# Editing a two-helix minibinder against a Nocardiaceae heme-binding protein

Target, a heme-binding protein from Nocardiaceae: MTELTRAAAELTTLVALQLLQKAIDRADELGRPMAISIVDPGGNQKAFIRMDGAPLLAGEVAFRKAWSAVAWNMPTRDWVPFISKDEVLLEGVPRIDGLSVLPGGVPIEVGELMVGGIGVSGSHYSEDDEVAIHALGSVAGIDLPAPARPARAWSDIETP

Starting design, a 64-residue minibinder: MSEIKEELREFLESYLEQFKELAEDVDEEDRFYIKLMAAEALELAEKYDVEEAIEALEKFLKQI

Computed backbone of the complex, before any changes:
Amino acid sequence: MTELTRAAAELTTLVALQLLQKAIDRADELGRPMAISIVDPGGNQKAFIRMDGAPLLAGEVAFRKAWSAVAWNMPTRDWVPFISKDEVLLEGVPRIDGLSVLPGGVPIEVGELMVGGIGVSGSHYSEDDEVAIHALGSVAGIDLPAPARPARAWSDIETP
Amino acid sequence: MSEIKEELREFLESYLEQFKELAEDVDEEDRFYIKLMAAEALELAEKYDVEEAIEALEKFLKQI
């Protein structure tokens, strides 16, 4: 017998507001004004804030990151392992409207369900990613993705 | 609006500086990722017609 439907869930308004506030608190601690976007599982904007002092483009990028996280159900920082050595992808990926591969987008997961996505932008993308993870970790019941394994390019450069 | 374009230019150039720092002494997979991020920044520069950022990102992509 073929199941014709599957269960789905969406984060609540109250959780979205809590995530925004926790992201703002962390960005303030870092001294970095940012934009934060929360989307539902379909990638539709659920909540958004652009902190005073955050660049206007940060808002668009935050949304792209949140959208991309739910579109692939993976953190934007993890995109590279799934993009093989196929140089054709360099032409195609940037042409996907609304896609971002920049770190800072993370799916919001509860149990085995993706209930939305968060995107953060406004500073160095490693700080953007940290703010997103901090916000998710501040809400009981949200599952965190596997710890960020920074790309070699941004964490493993050693001074001579 | 030159003030808005200046803000966009500064934001995009900040990305480019981050990409240049990351691009030093990297393997092929990290370089591919940096190319994708730079291509994304170039698309944003083109979308908002930020000419100085377009020129800088195109030069970077040719050199990497």
């Amino acid at each position: 017998m073929t199941e014709l439907t599957r269960a789905a869930a969406e984060l609540t308004t109250l959780v979205a507001l809590q995530l925004l506030q926790k992201a703002i608190d962390r960005a303030d601690e870092l001294g970095r004004p940012m934009a934060i976007s929360i989307v539902d599982p379909g990638g539709n904007q659920k909540a958004f804030i652009r902190m005073d002092g955050a660049p206007l483009l940060a808002g668009e990028v935050a949304f792209r990151k949140a959208w991309s996280a739910v579109a692939w159900n993976m953190p934007t920082r993890d995109w590279v392992p799934f993009i093989s050595k196929d140089e054709v992808l360099l032409e195609g990926v940037p042409r996907i409207d609304g896609l971002s591969v920049l770190p800072g987008g993370v799916p919001i997961e509860v149990g085995e369900l993706m209930v939305g996505g968060i995107g953060v932008s406004g500073s160095h993308y490693s700080e953007d990613d940290e703010v997103a993870i901090h916000a998710l970790g501040s809400v009981a019941g949200i599952d965190l993705p596997a710890p960020a394994r920074p790309a070699r390019a941004w964490s493993d450069i050693e001074t001579p | 609006m030159s003030e808005i374009k200046e803000e966009l230019r500064e934001f995009l150039e900040s990305y480019l500086e981050q990409f240049k720092e990351l691009a030093e002494d990297v393997d092929e997979e990290d370089r591919f990722y940096i190319k994708l991020m730079a291509a994304e920044a170039l698309e944003l520069a083109e979308k908002y017609d930020v000419e100085e950022a377009i020129e800088a990102l195109e030069k970077f992509l040719k050199q990497i």

The binder's first helix began against target P55, L57 and A58 and ran toward H124 and Y125. Its second helix crossed a nonpolar patch around target V80, I83 and L90, the S100–L102 loop, and the charged pair E60 and R64. Below, residues numbered up to 48 are the binder's, and higher numbers are the target's. All structures and effects on binding were computed, not measured.

## E7R

Binder E7, in the first helix, rested against target P55. With arginine there, the design was far less likely to bind, by the model. No reliable pose emerged, so the cause was unclear, though a longer, positive side chain may fit this spot poorly.

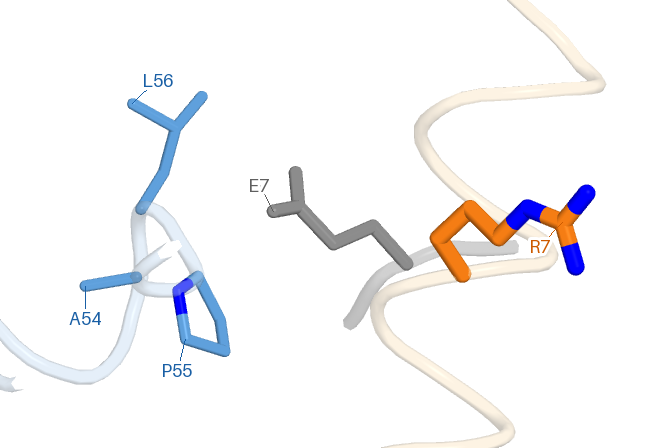
E7R overlaid on the earlier design's pose near target A54, P55 and L56, with the old side chain gray, the new one orange and target residues blue. The close-ups each come from a single predicted structure, whose polar contacts are dashed; the description keeps to bonds found in a majority of the models.

## F11Y+Q18E+M37S

Binder F11 lay against target P55, L57, A58 and G122. Q18 touched H124 and Y125, hydrogen bonding to the latter's backbone, while M37 met L102, Y125 and W154. The calculation strongly disfavored this variant and could not place it with confidence. All three edits added polarity or charge, which may have spoiled the packing, but their effects could not be separated.

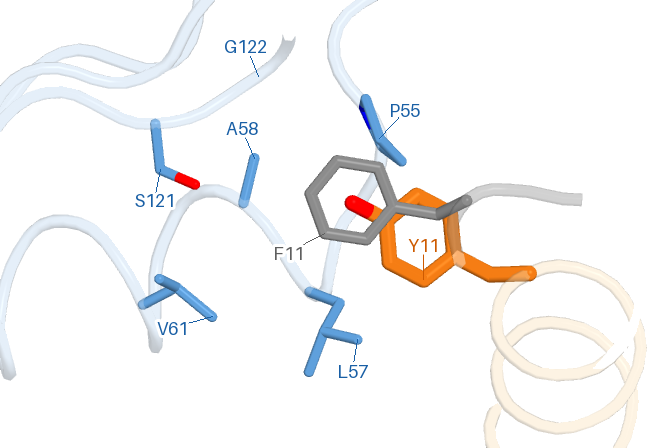
F11Y beside target P55, L57, A58 and G122.

## I4Y+L22I+D27E

Binder I4 grazed target L56, L22 contacted Y125, A153 and W154, and loop residue D27 had no steady partner. This combination was disfavored by the calculation. Y4 settled against L56 and E27 stayed free, but I22 kept only Y125. Binder F32 and L36 also lost contacts on the nonpolar patch, so the losses may have outweighed the gain.

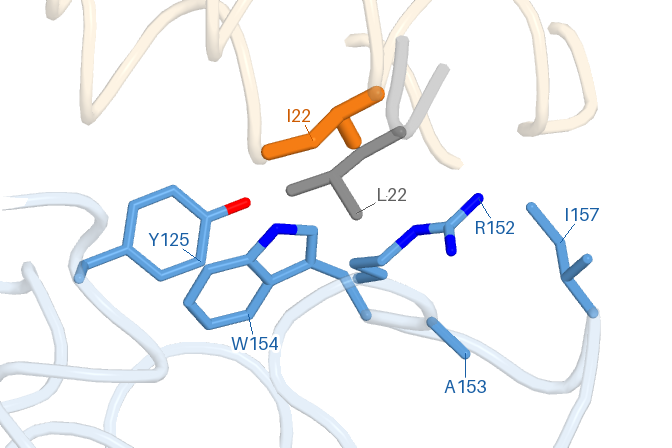
L22I near target Y125, A153 and W154.

## E7H+V26L+Y33L

Binder E7 touched target P55, and loop residue V26 brushed A153. Y33, in the second helix, lay against V80, V101 and W154 and hydrogen bonded to the V101 backbone. By the model, binding became much less likely, with no dependable pose. Leucine cannot make tyrosine's hydrogen bond, but the other edits could also have been responsible.

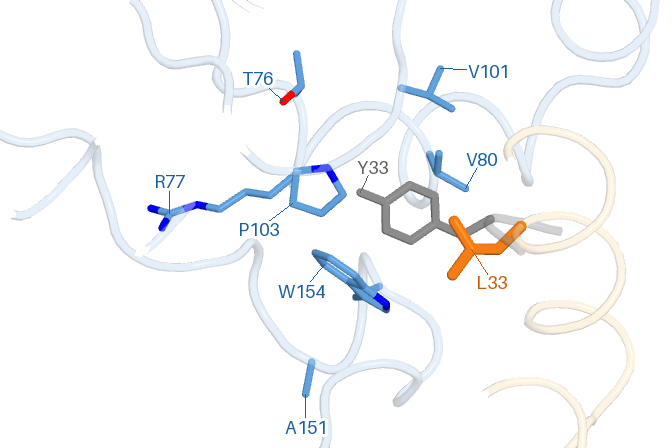
Y33L among target V80, V101 and W154.

## E7N

This edit shortened and neutralized binder E7, the neighbor of target P55. The calculation favored it, and the variant became the best design so far. N7 lay against L56 and hydrogen bonded to its backbone. A compact amide probably suited this exposed backbone better than the longer glutamate or arginine did.

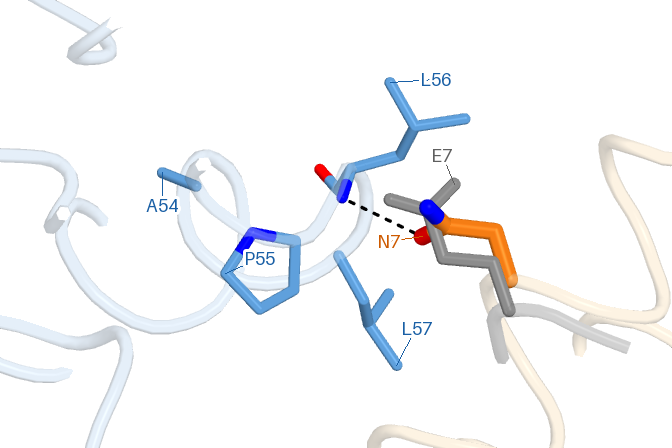
E7N beside target P55, L56 and L57.

## D30E

Binder D30, early in the second helix, touched target A153 and hydrogen bonded to its backbone. Glutamate made the design more likely to bind, by the model, and was carried forward. E30 contacted A151 and bonded to the R152 backbone instead. The extra methylene may have offered a more comfortable reach with the same charge.

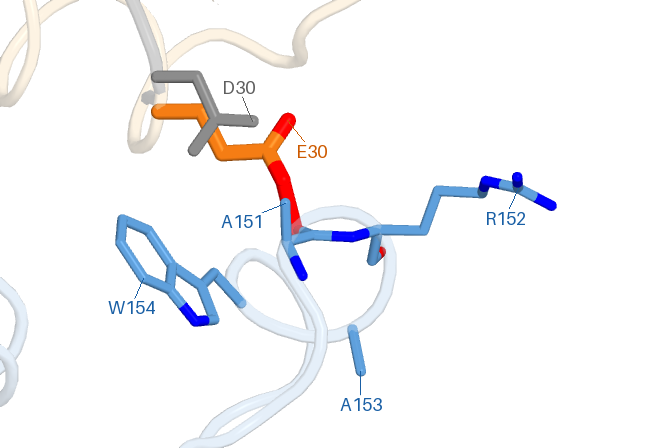
D30E near target A151, R152 and A153.

## E29L+K35F+A39I

Along the second helix, binder E29 touched target W154, K35 lay against L90 and formed a salt bridge with E87, and A39 met P94. The variant was heavily disfavored by the calculation, which found no convincing pose. Losing the salt bridge or crowding P94 could have contributed, but neither was tested alone here.

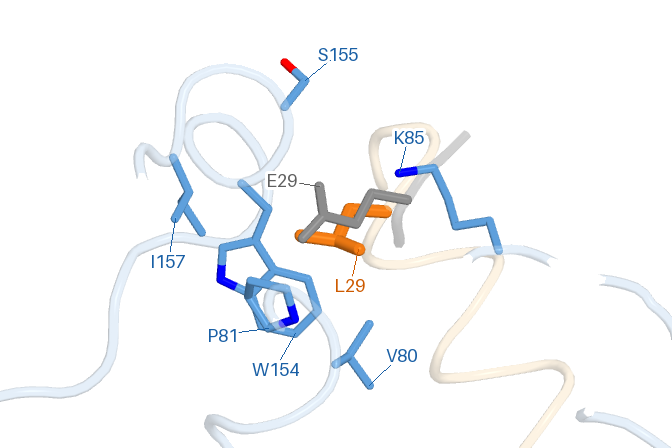
E29L overlaid on the earlier design's pose near target V80, P81 and W154.

## Y33L+E40I+L44F

Binder Y33 hydrogen bonded to the backbones of target T76 and V101, amid V80 and W154. E40 lay against S100 and L102, bonding to S100 and the V101 backbone, and L44 rested on R64. The model judged this design far less likely to bind and gave it no trustworthy placement. The nonpolar replacements could not make those hydrogen bonds, plausibly leaving target groups without partners.

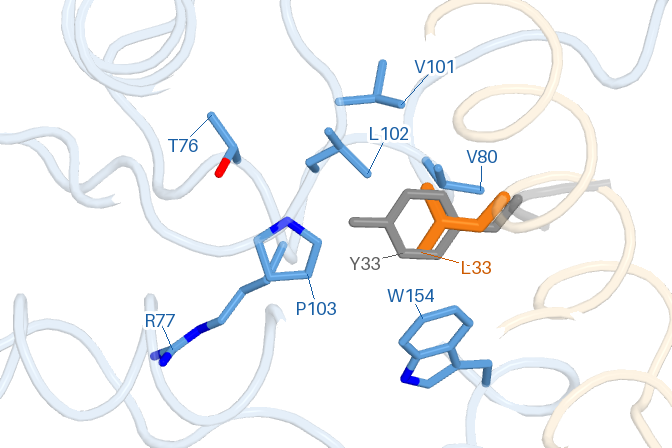
Y33L overlaid on the earlier design's pose near target T76, V80 and V101.

## Y33H

Here binder Y33 changed alone, at the position bonded to the target T76 and V101 backbones and touching V80 and W154. Histidine was disfavored by the calculation, and Y33 stayed. H33 retained only the V80 contact, suggesting that the shorter ring could not reach tyrosine's backbone partners.

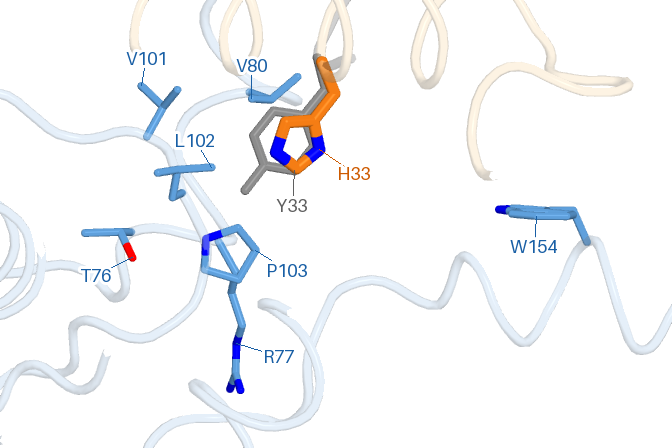
Y33H among target T76, V80, V101 and W154.

## L36M+A41V+Y48H

Binder L36 touched target L90 and V93, A41 had no lasting contact, and Y48 lay against L57 and E60, hydrogen bonding to E60. Together these edits made binding more likely, by the model, and all entered the best design so far.

M36 spread across I83, L90, V93, P94 and V101, V41 reached L102, and H48 kept the L57 contact and E60 bond. Binder Y15 lost its bond to target S121. Fuller nonpolar packing was a plausible reason for the gain, though no single edit could be credited.

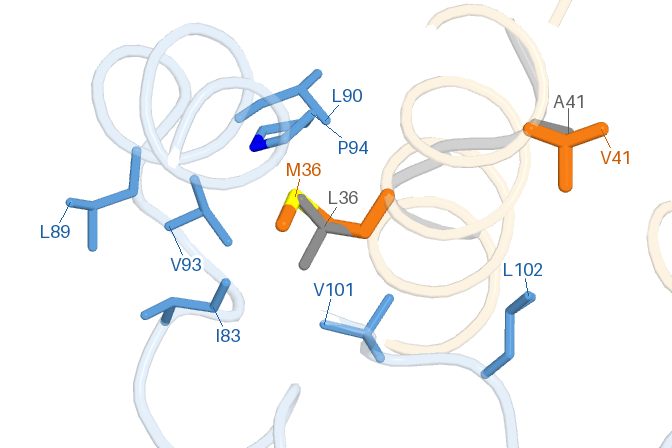
L36M+A41V against target I83, L90, V93, P94, V101 and L102.

## E40D

Binder E40 now hydrogen bonded to target S100 and the backbones of V101 and L102. The calculation disfavored the shorter acid. D40 kept the S100 and V101 bonds but lost the one to L102, and binder M36 came away from V93 and V101. Since the charge was unchanged, glutamate's reach probably mattered.

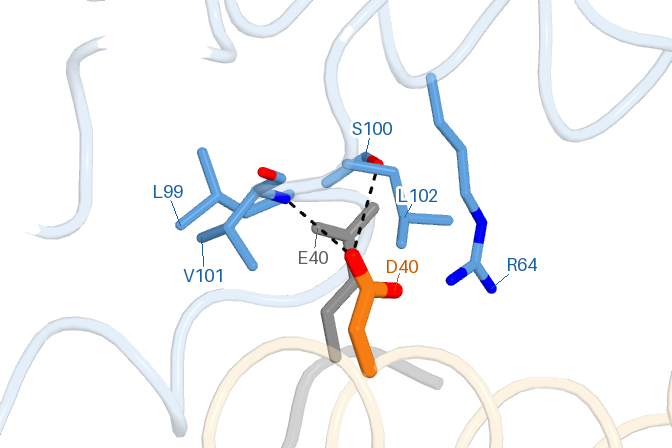
E40D beside target S100, V101 and L102.

## K35L

In the best design so far, binder K35 lay against target L90. Leucine left the design much less likely to bind, by the model, and without a reliable pose. The packing contact did not explain so large a drop. Lysine's charge may have mattered, given its earlier salt bridge with target E87.

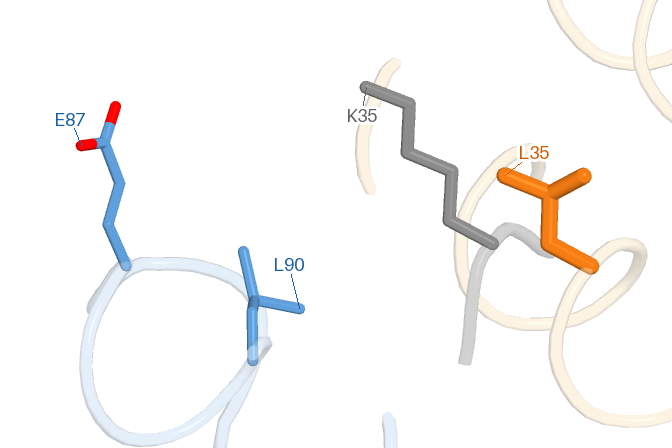
K35L near target E87 and L90.

## L8A+F11L+F32T

Binder L8 contacted target L56 and L57, F11 covered P55, L57, A58, V61 and G122, and F32 met I83, S84 and L90. The calculation strongly disfavored these edits. A8 lost L56, L11 lost V61 and G122, and T32 only skimmed L90. Shrinking all three side chains probably left too little nonpolar surface buried, despite small gains elsewhere.

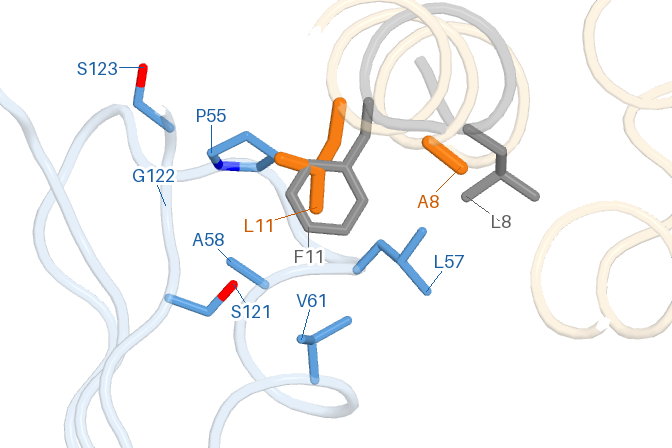
L8A+F11L near target P55, L57, A58 and V61.

## F32M+Y33F+E43D

Binder F32 touched target I83, S84 and L90. Y33 lay against V80, V101 and P103 and bonded to the V101 backbone, while E43 formed a salt bridge with R64. This variant was less likely to bind, by the model. M32 kept only L90, F33 touched V80 and W154 without a hydrogen bond, and D43 had no steady partner. The lost polar interactions were plausible, though unseparated, causes.

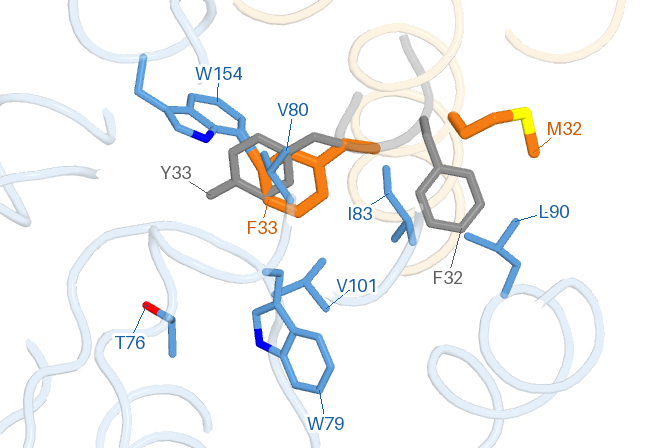
F32M+Y33F among target V80, I83, L90, V101 and W154.

## L44R

Binder L44 rested against target R64. Arginine was sharply disfavored by the calculation, and no credible pose remained. A new positive charge beside R64, which already lay near binder K47, probably caused repulsion.

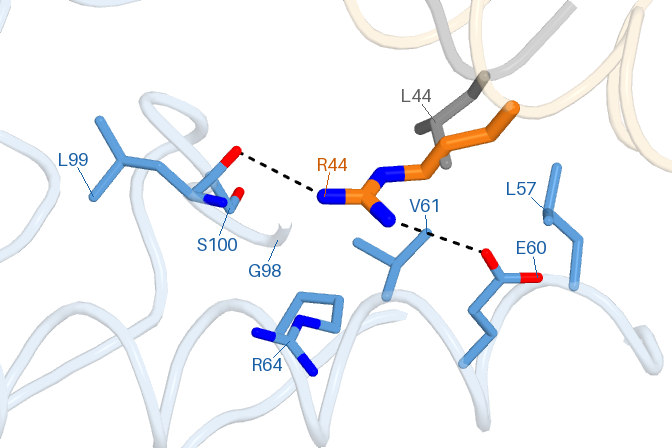
L44R near target E60, V61 and R64.

## N7D+F32M+E40R

Binder N7 bonded to the target L56 backbone, F32 contacted I83, S84 and L90, and E40 bonded along S100–L102. By the model, the variant was far less likely to bind, and its placement was uncertain. Arginine cannot accept hydrogen bonds as glutamate does, making E40R a reasonable suspect, although N7D also changed a backbone partner.

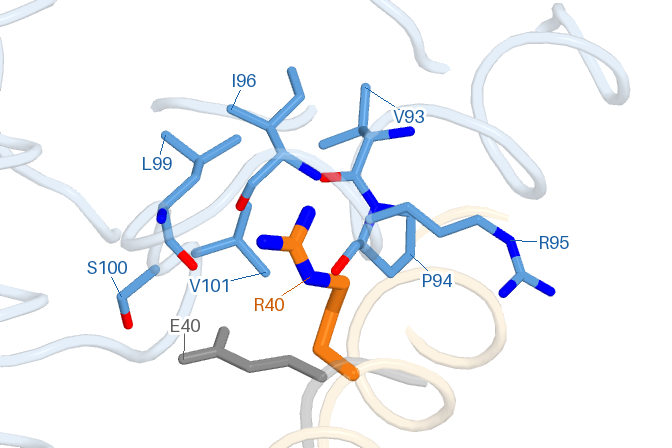
E40R overlaid on the earlier design's pose near target L99, S100 and V101.

## F32L

This edit removed the aromatic ring of binder F32, which lay against target I83, S84 and L90. The calculation was essentially indifferent, and F32 was retained. L32 only brushed I83 and L90, while binder Y33 picked up I83. The ring appeared dispensable, perhaps because its neighbor compensated.

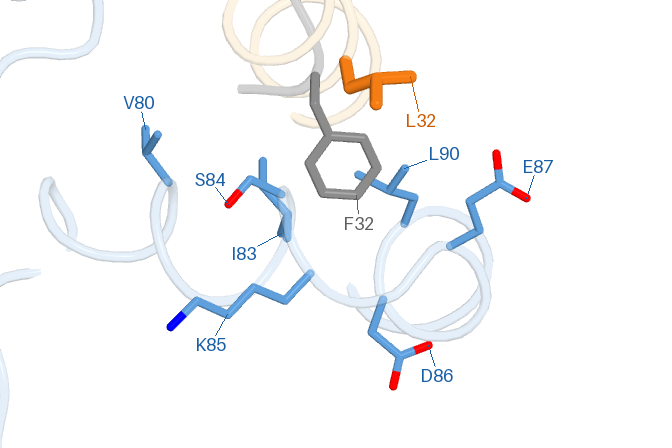
F32L beside target I83, S84 and L90.

## Q18F+L22D+Y33H

Binder Q18 touched target H124 and Y125 and bonded to the Y125 backbone, and L22 lay against Y125. Y33 contacted V80, V101 and P103, with its V101 backbone bond. The calculation favored this combination, and all three edits were kept.

F18 lay against S123 and H124, D22 hydrogen bonded to H124 and Y125, and H33 touched V80 and P81. Binder Y15 regained its S121 bond, and both Y15 and F19 met Y125. Because Y33H alone had been disfavored in an earlier design, the gain probably arose around positions 18 and 22, although the changed background may also have mattered.

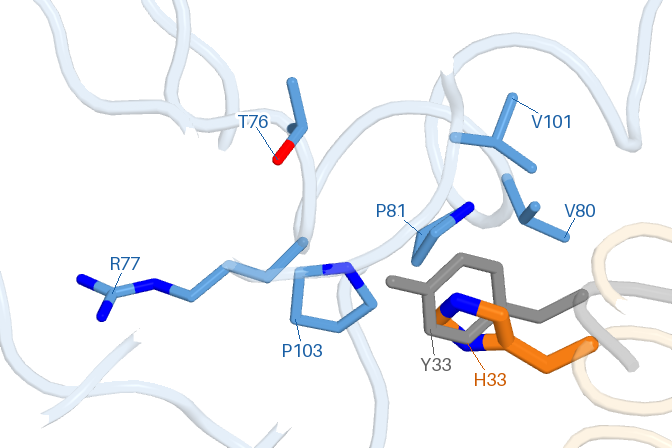
Y33H near target V80, P81 and V101.

## The resulting design

The best design overall carried E7N+Q18F+L22D+D30E+Y33H+L36M+A41V+Y48H. By the model, it was far more likely to bind than the starting design, and its interface was predicted with confidence.

Final sequence: MSEIKENLREFLESYLEFFKEDAEDVDEEERFHIKMMAAEVLELAEKHDVEEAIEALEKFLKQI

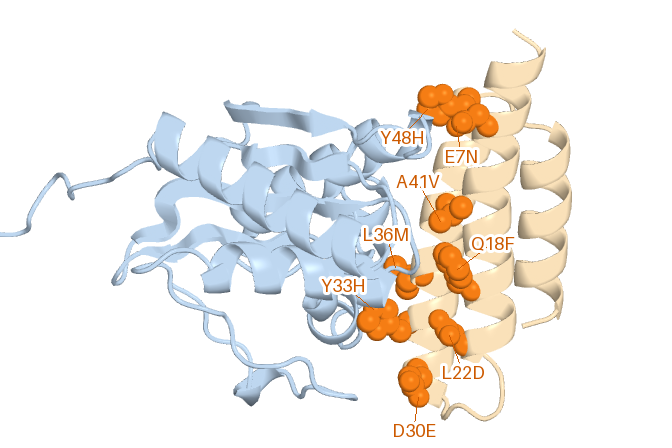
The final complex, with the target pale blue, the binder pale orange and side chains that differ from the start as orange spheres.

## What this target wants from a binder

On the binder's first helix, the predictions favored a small neutral amide at 7 for the target L56 backbone, and nonpolar bulk at 8, 11 and 12 around L57. Y15 supplied packing and a bond to target S121. An aromatic at 18 and aspartate at 22, introduced together, joined F19 around target S123–Y125.

On the second helix, the predictions favored glutamate at 40, long enough to bond along target S100–L102, surrounded by nonpolar side chains at 36, 37 and 41. Binder E43 paired with target R64, while K47 and H48 engaged E60. Position 32 accepted phenylalanine or leucine, and the preference at 33 appeared to depend on accompanying edits. Glutamate at 30 and lysine at 35 were also favored, although neither was among the final contacts.

The predictions argued against arginine at 7 or 44, leucine at 35, a shorter acid at 40, and shrinking several nonpolar anchors at once. Variants that swapped several polar contacts for nonpolar side chains were also strongly disfavored.